# Replacing side chains on a minibinder for a serine aminopeptidase S33 domain protein

The surface this binder covers is a patchwork of helices and loops, with nonpolar stretches alongside polar and charged groups. It belongs to a serine aminopeptidase S33 domain-containing protein, and the minibinder lying across it has 64 residues and two helices.

Target sequence: MKIRLPEPFFFEEGKRAVLLLHGFTGNSSDVRQLGRFLQKKGYTSYAPHYEGHGVPPEELLASSPHVWWSQVLEAYDFLVEKGYNEIAVAGLSLGGVFALKLAQYRDVLAVATMCSPMYIKTTGNMYEGVLAYASEFKKREGKSKVQIDREMEAFHPTDMLVDLQKTIQDVRDTVDNVYAPLFVAQGRLDTMINPDSANIIYNEAESDDKEMHWYEQSGHVITIDKEKEQLFEDYYQFLEQLDWSN

Starting binder: MSKYEIQLRILVSMMYPYFLERARILKGIQDEEFYEELKEDLDNELKFFKDFFKKYGPFPFLFY

The predicted pose of the binder on its target:
Amino acid sequence: MKIRLPEPFFFEEGKRAVLLLHGFTGNSSDVRQLGRFLQKKGYTSYAPHYEGHGVPPEELLASSPHVWWSQVLEAYDFLVEKGYNEIAVAGLSLGGVFALKLAQYRDVLAVATMCSPMYIKTTGNMYEGVLAYASEFKKREGKSKVQIDREMEAFHPTDMLVDLQKTIQDVRDTVDNVYAPLFVAQGRLDTMINPDSANIIYNEAESDDKEMHWYEQSGHVITIDKEKEQLFEDYYQFLEQLDWSN
Amino acid sequence: MSKYEIQLRILVSMMYPYFLERARILKGIQDEEFYEELKEDLDNELKFFKDFFKKYGPFPFLFY
Repeated sequence: MKIRLPEPFFFEEGKRAVLLLHGFTGNSSDVRQLGRFLQKKGYTSYAPHYEGHGVPPEELLASSPHVWWSQVLEAYDFLVEKGYNEIAVAGLSLGGVFALKLAQYRDVLAVATMCSPMYIKTTGNMYEGVLAYASEFKKREGKSKVQIDREMEAFHPTDMLVDLQKTIQDVRDTVDNVYAPLFVAQGRLDTMINPDSANIIYNEAESDDKEMHWYEQSGHVITIDKEKEQLFEDYYQFLEQLDWSN
Repeated sequence: MSKYEIQLRILVSMMYPYFLERARILKGIQDEEFYEELKEDLDNELKFFKDFFKKYGPFPFLFY
């Protein structure tokens, strides 16, 4: 039984490699079942684990999407260094955003996105809610209205959350630079992102080969939800149709 | 409430829906090994959220 922090995993089997990318506030265990499934089908998989995830949230707050992106690049380069020349990439949530980005910076055989956002709640909505909350606590501390007003003027969104929103927006703006074969999966019951994000990815990518898969009984963490076996089989069939040299 | 505390509250409010989704999923898992792995993670997270809510109160709003 694992009672320690989540770790990257490397499930070696055959010469066909899949890079598996977890999402924001998740961890590599969210894609581990997919990794095991692929291993039973003869695929090698590697999943990095982003800095600050799976630990107390103070460490996540101190990290950034730029660090996590660097870890994605390092994970791809690790597979190349190990001798895997043809790499498909699949990502859950933010991991799918990184998969789309990776396809623009590295040679990938295919891209898969699984419940990946192209819309995100603006930091403005989060900021306004936090301001209301902070104002109430300052009243309980007995601060004057003038002091409260002054202190509220100094509040800003976190740099990490601003950078996260920008990362998603930048990838949204460049999806039409994605040409690799594309697999798009979306849970119909997902309430954490706008499910129309799947339509944006599918319609705006310039891939000649692209598939859209809706999972009618699944939410956001689709890789462990009740339809995960169907998702895994659908993705496996997509992988089998790719132009692997080996 | 410090700027750091406010930022931490925003982050935790984004983590909580993800925790709730994984908690819902746990109830339907049949694979005993996977169930025990996820349950351990969620038990640790649940303790954290309970302590956090006790200190800071429940979220009066959801960021969605």

All structures and binding outcomes here are computed, not measured. Each candidate makes replacements in the incumbent, the best design so far, and is compared with it.

## S2T

Q: Is the S2T variant predicted to be worse at binding than the incumbent?

A: No, it is about equivalent. Neither serine nor threonine makes steady target contact from this spot in the binder's opening loop, so the extra methyl probably has nothing to act on. The incumbent stays.

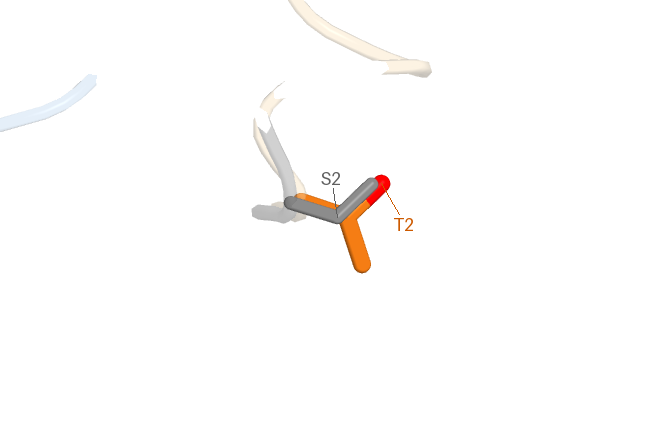
S2T, with no target residue near enough to draw; close-ups show old side chains gray, new ones orange and target residues blue. Throughout, dashed lines are the polar contacts of just the one model drawn; only those that persist from model to model count as bonds in the text.

## L38F and F61N

Q: Do L38F and F61N make a poorer binder?

A: Yes, a poorer one in the prediction. On helix 2, F38 rests against target I224, which leucine only grazed. But in the tail, N61 gives up phenylalanine's contact with target Y133, and binder F63 leaves target M126. Lost aromatic packing may outweigh the gain. Neither replacement is kept.

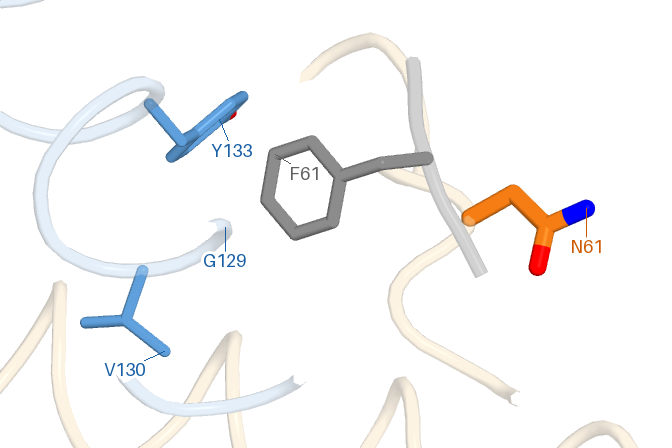
F61N beside target G129, V130 and Y133.

## M14Q and E37Y

Q: Will M14Q and E37Y let the binder engage more strongly?

A: No, predicted binding is about as strong. On helix 1, methionine nestled against target F24, M126 and L161, while polar Q14 only brushes that area. On helix 2, Y37 trades a salt bridge to target R32 for packing and hydrogen bonds with target R4 and R32. Loss and gain may cancel, and the incumbent holds.

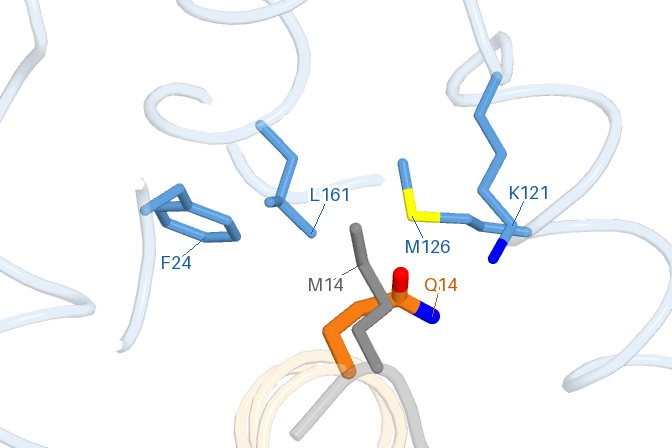
M14Q near target F24, M126 and L161.

## D41Q

Q: With D41Q, would the complex be more or less stable?

A: More stable, as modelled. Aspartate on helix 2 scarcely reached target S29, whereas glutamine hydrogen-bonds to both N27 and S29. Binder E37 also gains a hydrogen bond to S29. A longer, neutral amide seems to suit this polar patch, and the candidate becomes the incumbent.

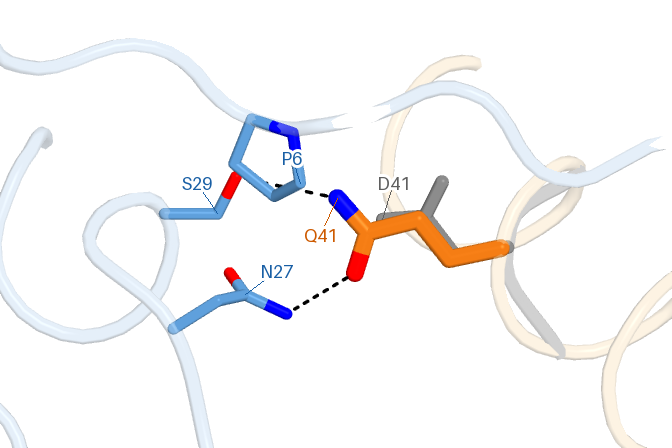
D41Q with target N27 and S29.

## Y18F and F48V

Q: Would Y18F with F48V be a step backward?

A: Yes, predicted binding worsens. On helix 1, F18 keeps most of tyrosine's packing but lacks the hydroxyl that bonded to target D30. On helix 2, V48 still meets target P57 and adds I3. The missing hydrogen bond is a plausible cause, though the smaller residue at 48 could contribute. Both are dropped.

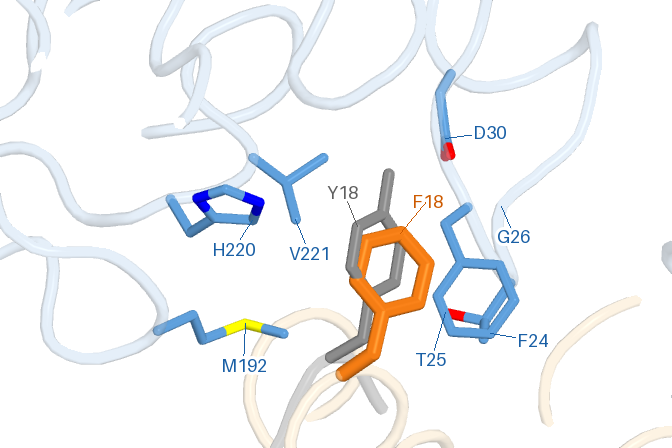
Y18F among target T25, G26, D30, M192, H220 and V221.

## M1Y and E37S

Q: Is the variant with M1Y and E37S worse at binding?

A: Yes, it is predicted to be worse. At the binder's first position, tyrosine retains target A134 but loses F137. On helix 2, short S37 forfeits glutamate's hydrogen bond to target S29 and salt bridge to R32. Either loss could matter, and the incumbent remains.

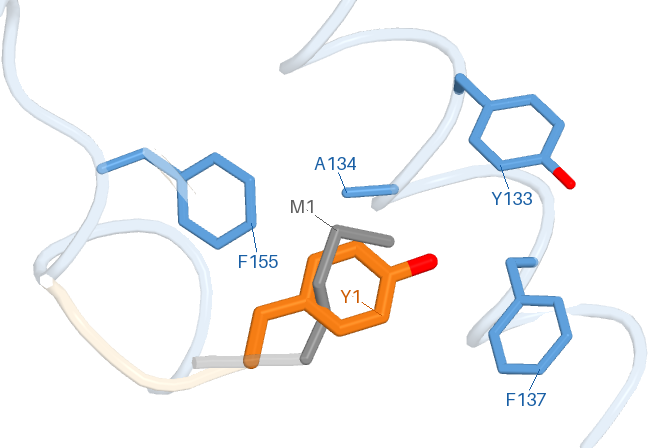
M1Y near target A134 and F137.

## R22E

Q: Is the R22E variant a poorer binder than the incumbent?

A: Yes, according to the prediction. Arginine on helix 1 formed a salt bridge with target D30, and glutamate puts a like charge there instead. Binder E37 and Q41 also lose their hydrogen bonds to target S29. Repulsion probably unsettles the patch, so arginine stays.

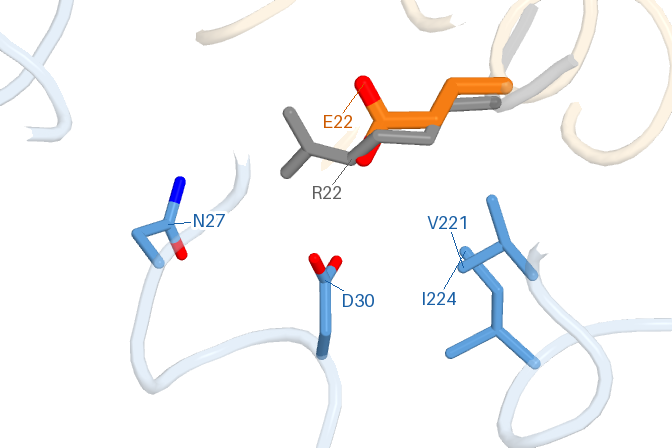
R22E next to target D30, V221 and I224.

## F48E

Q: Will F48E let the binder engage more strongly?

A: No, less strongly in the model. Phenylalanine on helix 2 lay against target P57, while glutamate merely skims P56. A proline ring offers a nonpolar face, likely a poor partner for a carboxylate. The replacement is discarded.

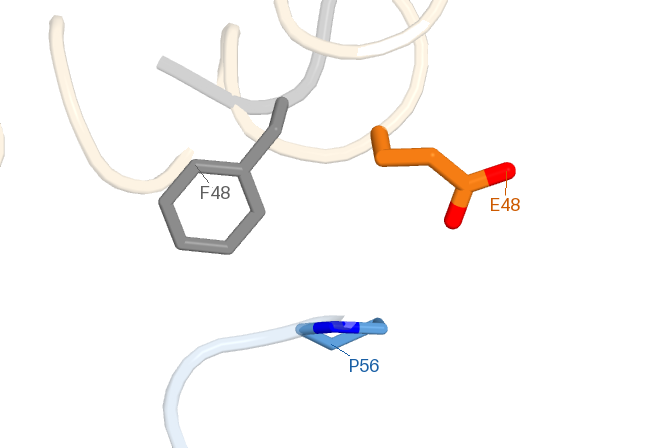
F48E near target P56, with the old binder laid onto the new pose.

## R22D and F61L

Q: If R22D and F61L went in, would the complex be more or less stable?

A: Much less stable, by prediction. D22 on helix 1 cannot make arginine's salt bridge to target D30, and nearby binder Y18 loses its hydrogen bond to D30 too. In the tail, L61 loses phenylalanine's contact with target G129. The damage around D30 echoes R22E, but F61L may share the blame. Neither is kept.

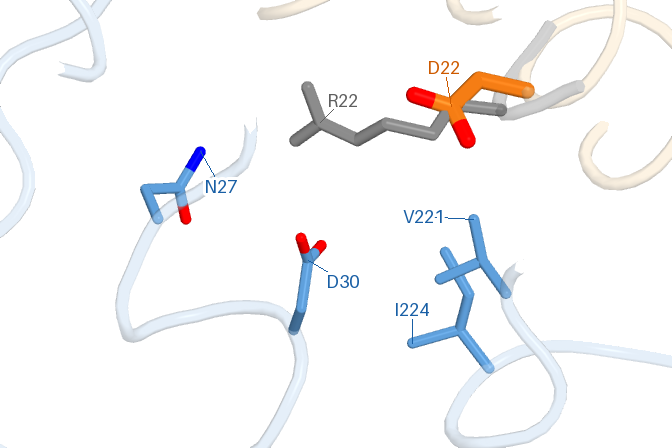
R22D beside target D30, V221 and I224.

## I10V and E21D

Q: Would I10V with E21D be a step backward?

A: No, a predicted step forward. Both shorten side chains on helix 1. V10 keeps target V130 and L161 and exchanges Y127 for Y133. D21 retains a hydrogen bond to the backbone of target H220 and adds packing and a backbone bond at V221, though it remains near the like-charged D225. A snugger fit may explain the gain, which cannot be assigned to either alone. This pair joins D41Q in the new incumbent.

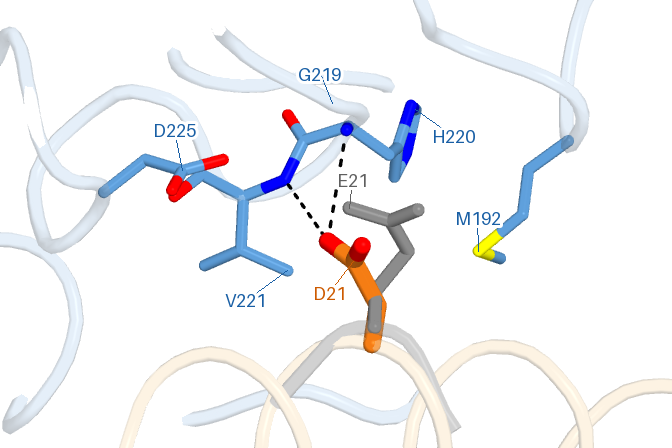
E21D with target H220, V221 and D225.

## E37Q

Q: Is the E37Q variant worse at binding than the incumbent?

A: Yes, worse as computed. Glutamate on helix 2 engaged target S29 and R32, but similarly sized glutamine holds no steady contact. Charge apparently secures a side chain of this shape, although the earlier tyrosine reached R32 without it. E37 stays.

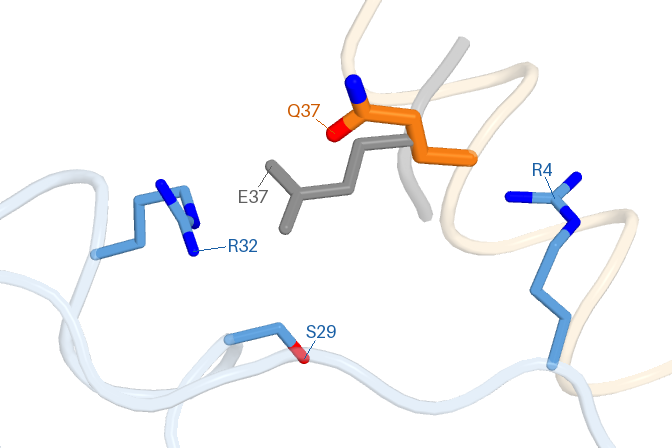
E37Q near target R4, S29 and R32.

## I6K and Q7K

Q: Do I6K and Q7K make a poorer binder?

A: Yes, a poorer predicted binder. Early in helix 1, K6 leaves isoleucine's partners, target A134 and F155, for A154 and H156. K7 keeps target L61 but trades D159 for P157 and T158. The binder shifts on the target, perhaps because lysine fits isoleucine's nonpolar site badly. Both are dropped.

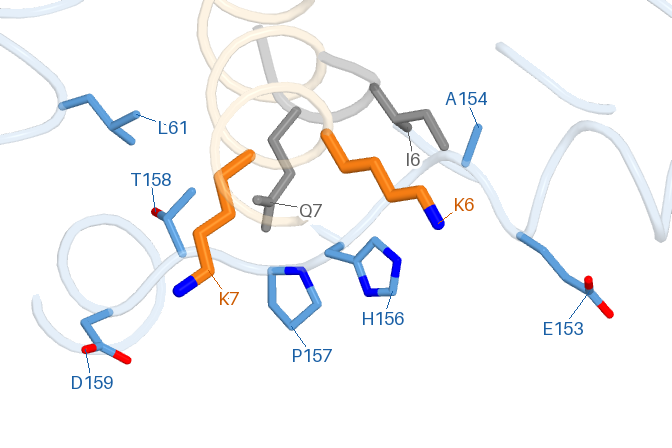
I6K and Q7K near target L61, A154, H156, P157 and T158.

## Q7K and F34Y

Q: Will Q7K and F34Y let the binder engage more strongly?

A: No, weaker binding is expected. K7 on helix 1 again keeps target L61 and loses D159. Y34 on helix 2 retains target Q33 but swaps I224 for R36, and binder R22 loses its salt bridge to target D30. This pairing cannot separate the two effects, and the incumbent stands.

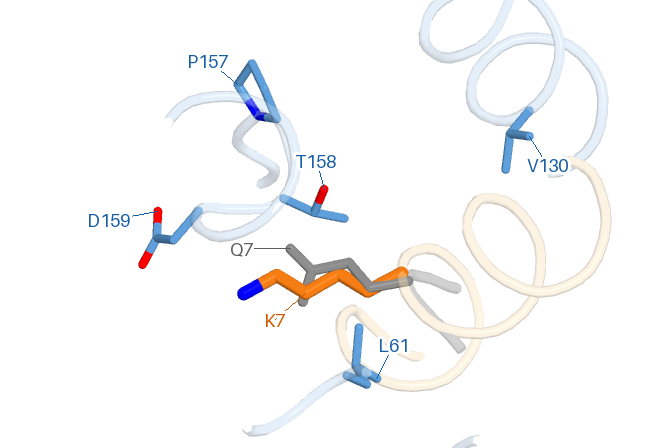
Q7K beside target L61, T158 and D159.

## M14I and N44Q

Q: With M14I and N44Q, would the complex be more or less stable?

A: Less stable in the prediction. I14 on helix 1 keeps target F24 and M126 and adds L161. Q44 on helix 2 keeps target I3 and adds a hydrogen bond to the backbone of R4. Some contacts slip elsewhere, including binder V10 with target Y133, but the local gains leave the result poorly explained. Neither goes forward.

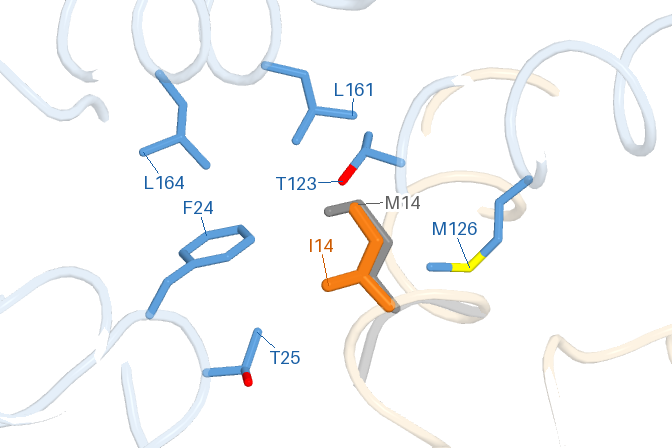
M14I among target F24, M126 and L161.

## V10R and L11H

Q: Would V10R with L11H be a step backward?

A: Yes, predicted binding worsens sharply. On helix 1, leucine filled a site formed by target F24, P57, L60, L61, M160 and L161, whereas H11 hardly reaches L60. R10 abandons target V130, Y133 and L161 for Y127, and the binder moves. This greasy surface probably cannot accommodate the polar pair, which is discarded.

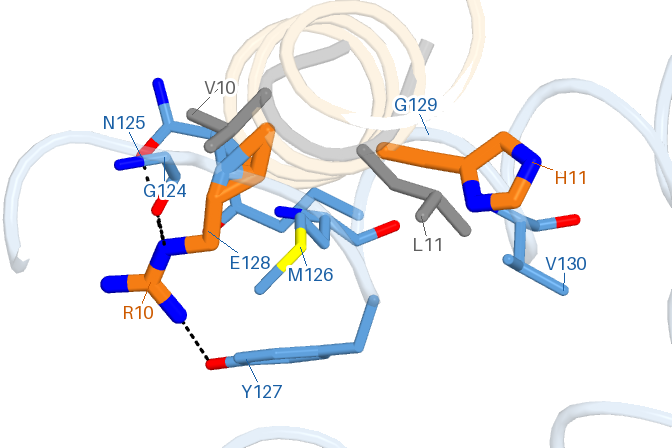
V10R and L11H near target M126, Y127 and V130, with the old binder laid onto the new pose.

## L11F and F63L

Q: Is the variant with L11F and F63L worse at binding?

A: Yes, far worse in the model. F11 stays in leucine's site on helix 1 but loses target F24 and P57. In the tail, L63 loses phenylalanine's hold on target M126, G129 and Y133. Both remain nonpolar, suggesting that shape matters at one or both positions. The incumbent is unchanged.

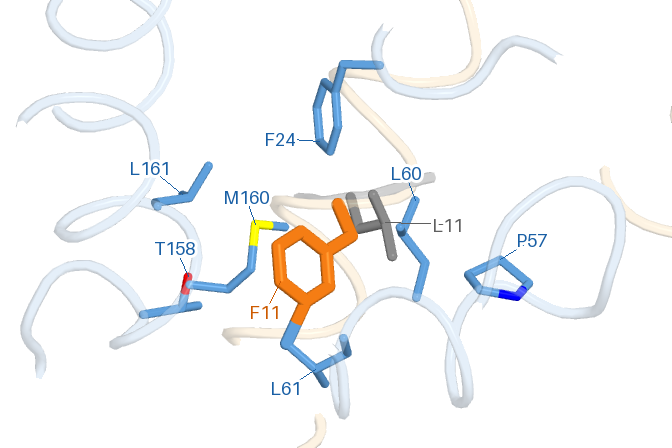
L11F amid target F24, P57, L60, L61, M160 and L161.

## F34Y

Q: Is the F34Y variant a poorer binder than the incumbent?

A: Yes, it is predicted to be poorer. Tyrosine on helix 2 keeps target Q33 and I224 and adds a hydrogen bond to the backbone of S29. Yet binder R22 loses its salt bridge to target D30, as it did when F34Y accompanied Q7K. The new hydroxyl may disturb a more valuable interaction, so phenylalanine stays.

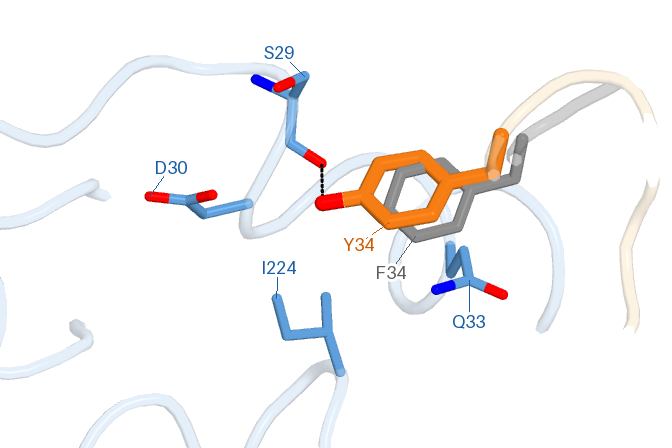
F34Y with target S29, D30, Q33 and I224.

## What this target wants

The best design carries I10V, E21D and D41Q. It has a confidently modelled interface and is predicted to bind better than the starting binder.

Final binder: MSKYEIQLRVLVSMMYPYFLDRARILKGIQDEEFYEELKEQLDNELKFFKDFFKKYGPFPFLFY

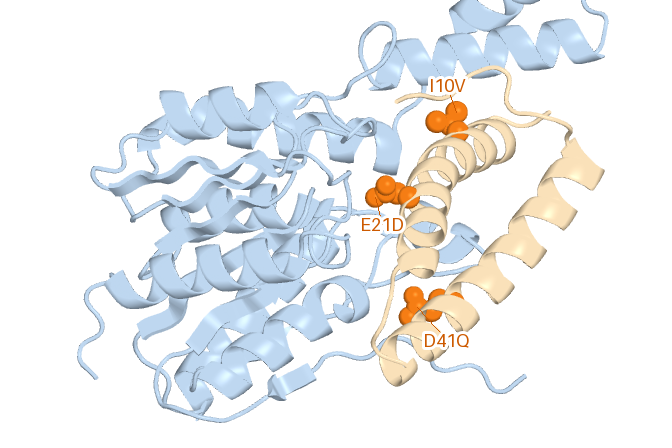
The final complex, with the target pale blue, the binder pale orange and side chains that differ from the start as orange spheres.

The predictions favor a closely fitted nonpolar core. Binder L11 occupies the site around target F24, L60 and L161, flanked by compact V10 and by M14. F48 covers target P57, while tail residues F61 and F63 lie against Y133. Of these positions, only 48 was changed alone, so the evidence for the others is less direct.

On the polar side, the predictions favor binder R22 and the Y18 hydroxyl facing target D30, glutamate at 37 for target R32, and glutamine at 41 for target N27 and S29. Short D21, adopted together with V10, reaches the target backbone at H220 and V221.

They argue against acids at binder positions 22 and 48, glutamine at 37, tyrosine at 34, and charge in the nonpolar sites of helix 1. An added contact seems worthwhile only when the interactions around it survive.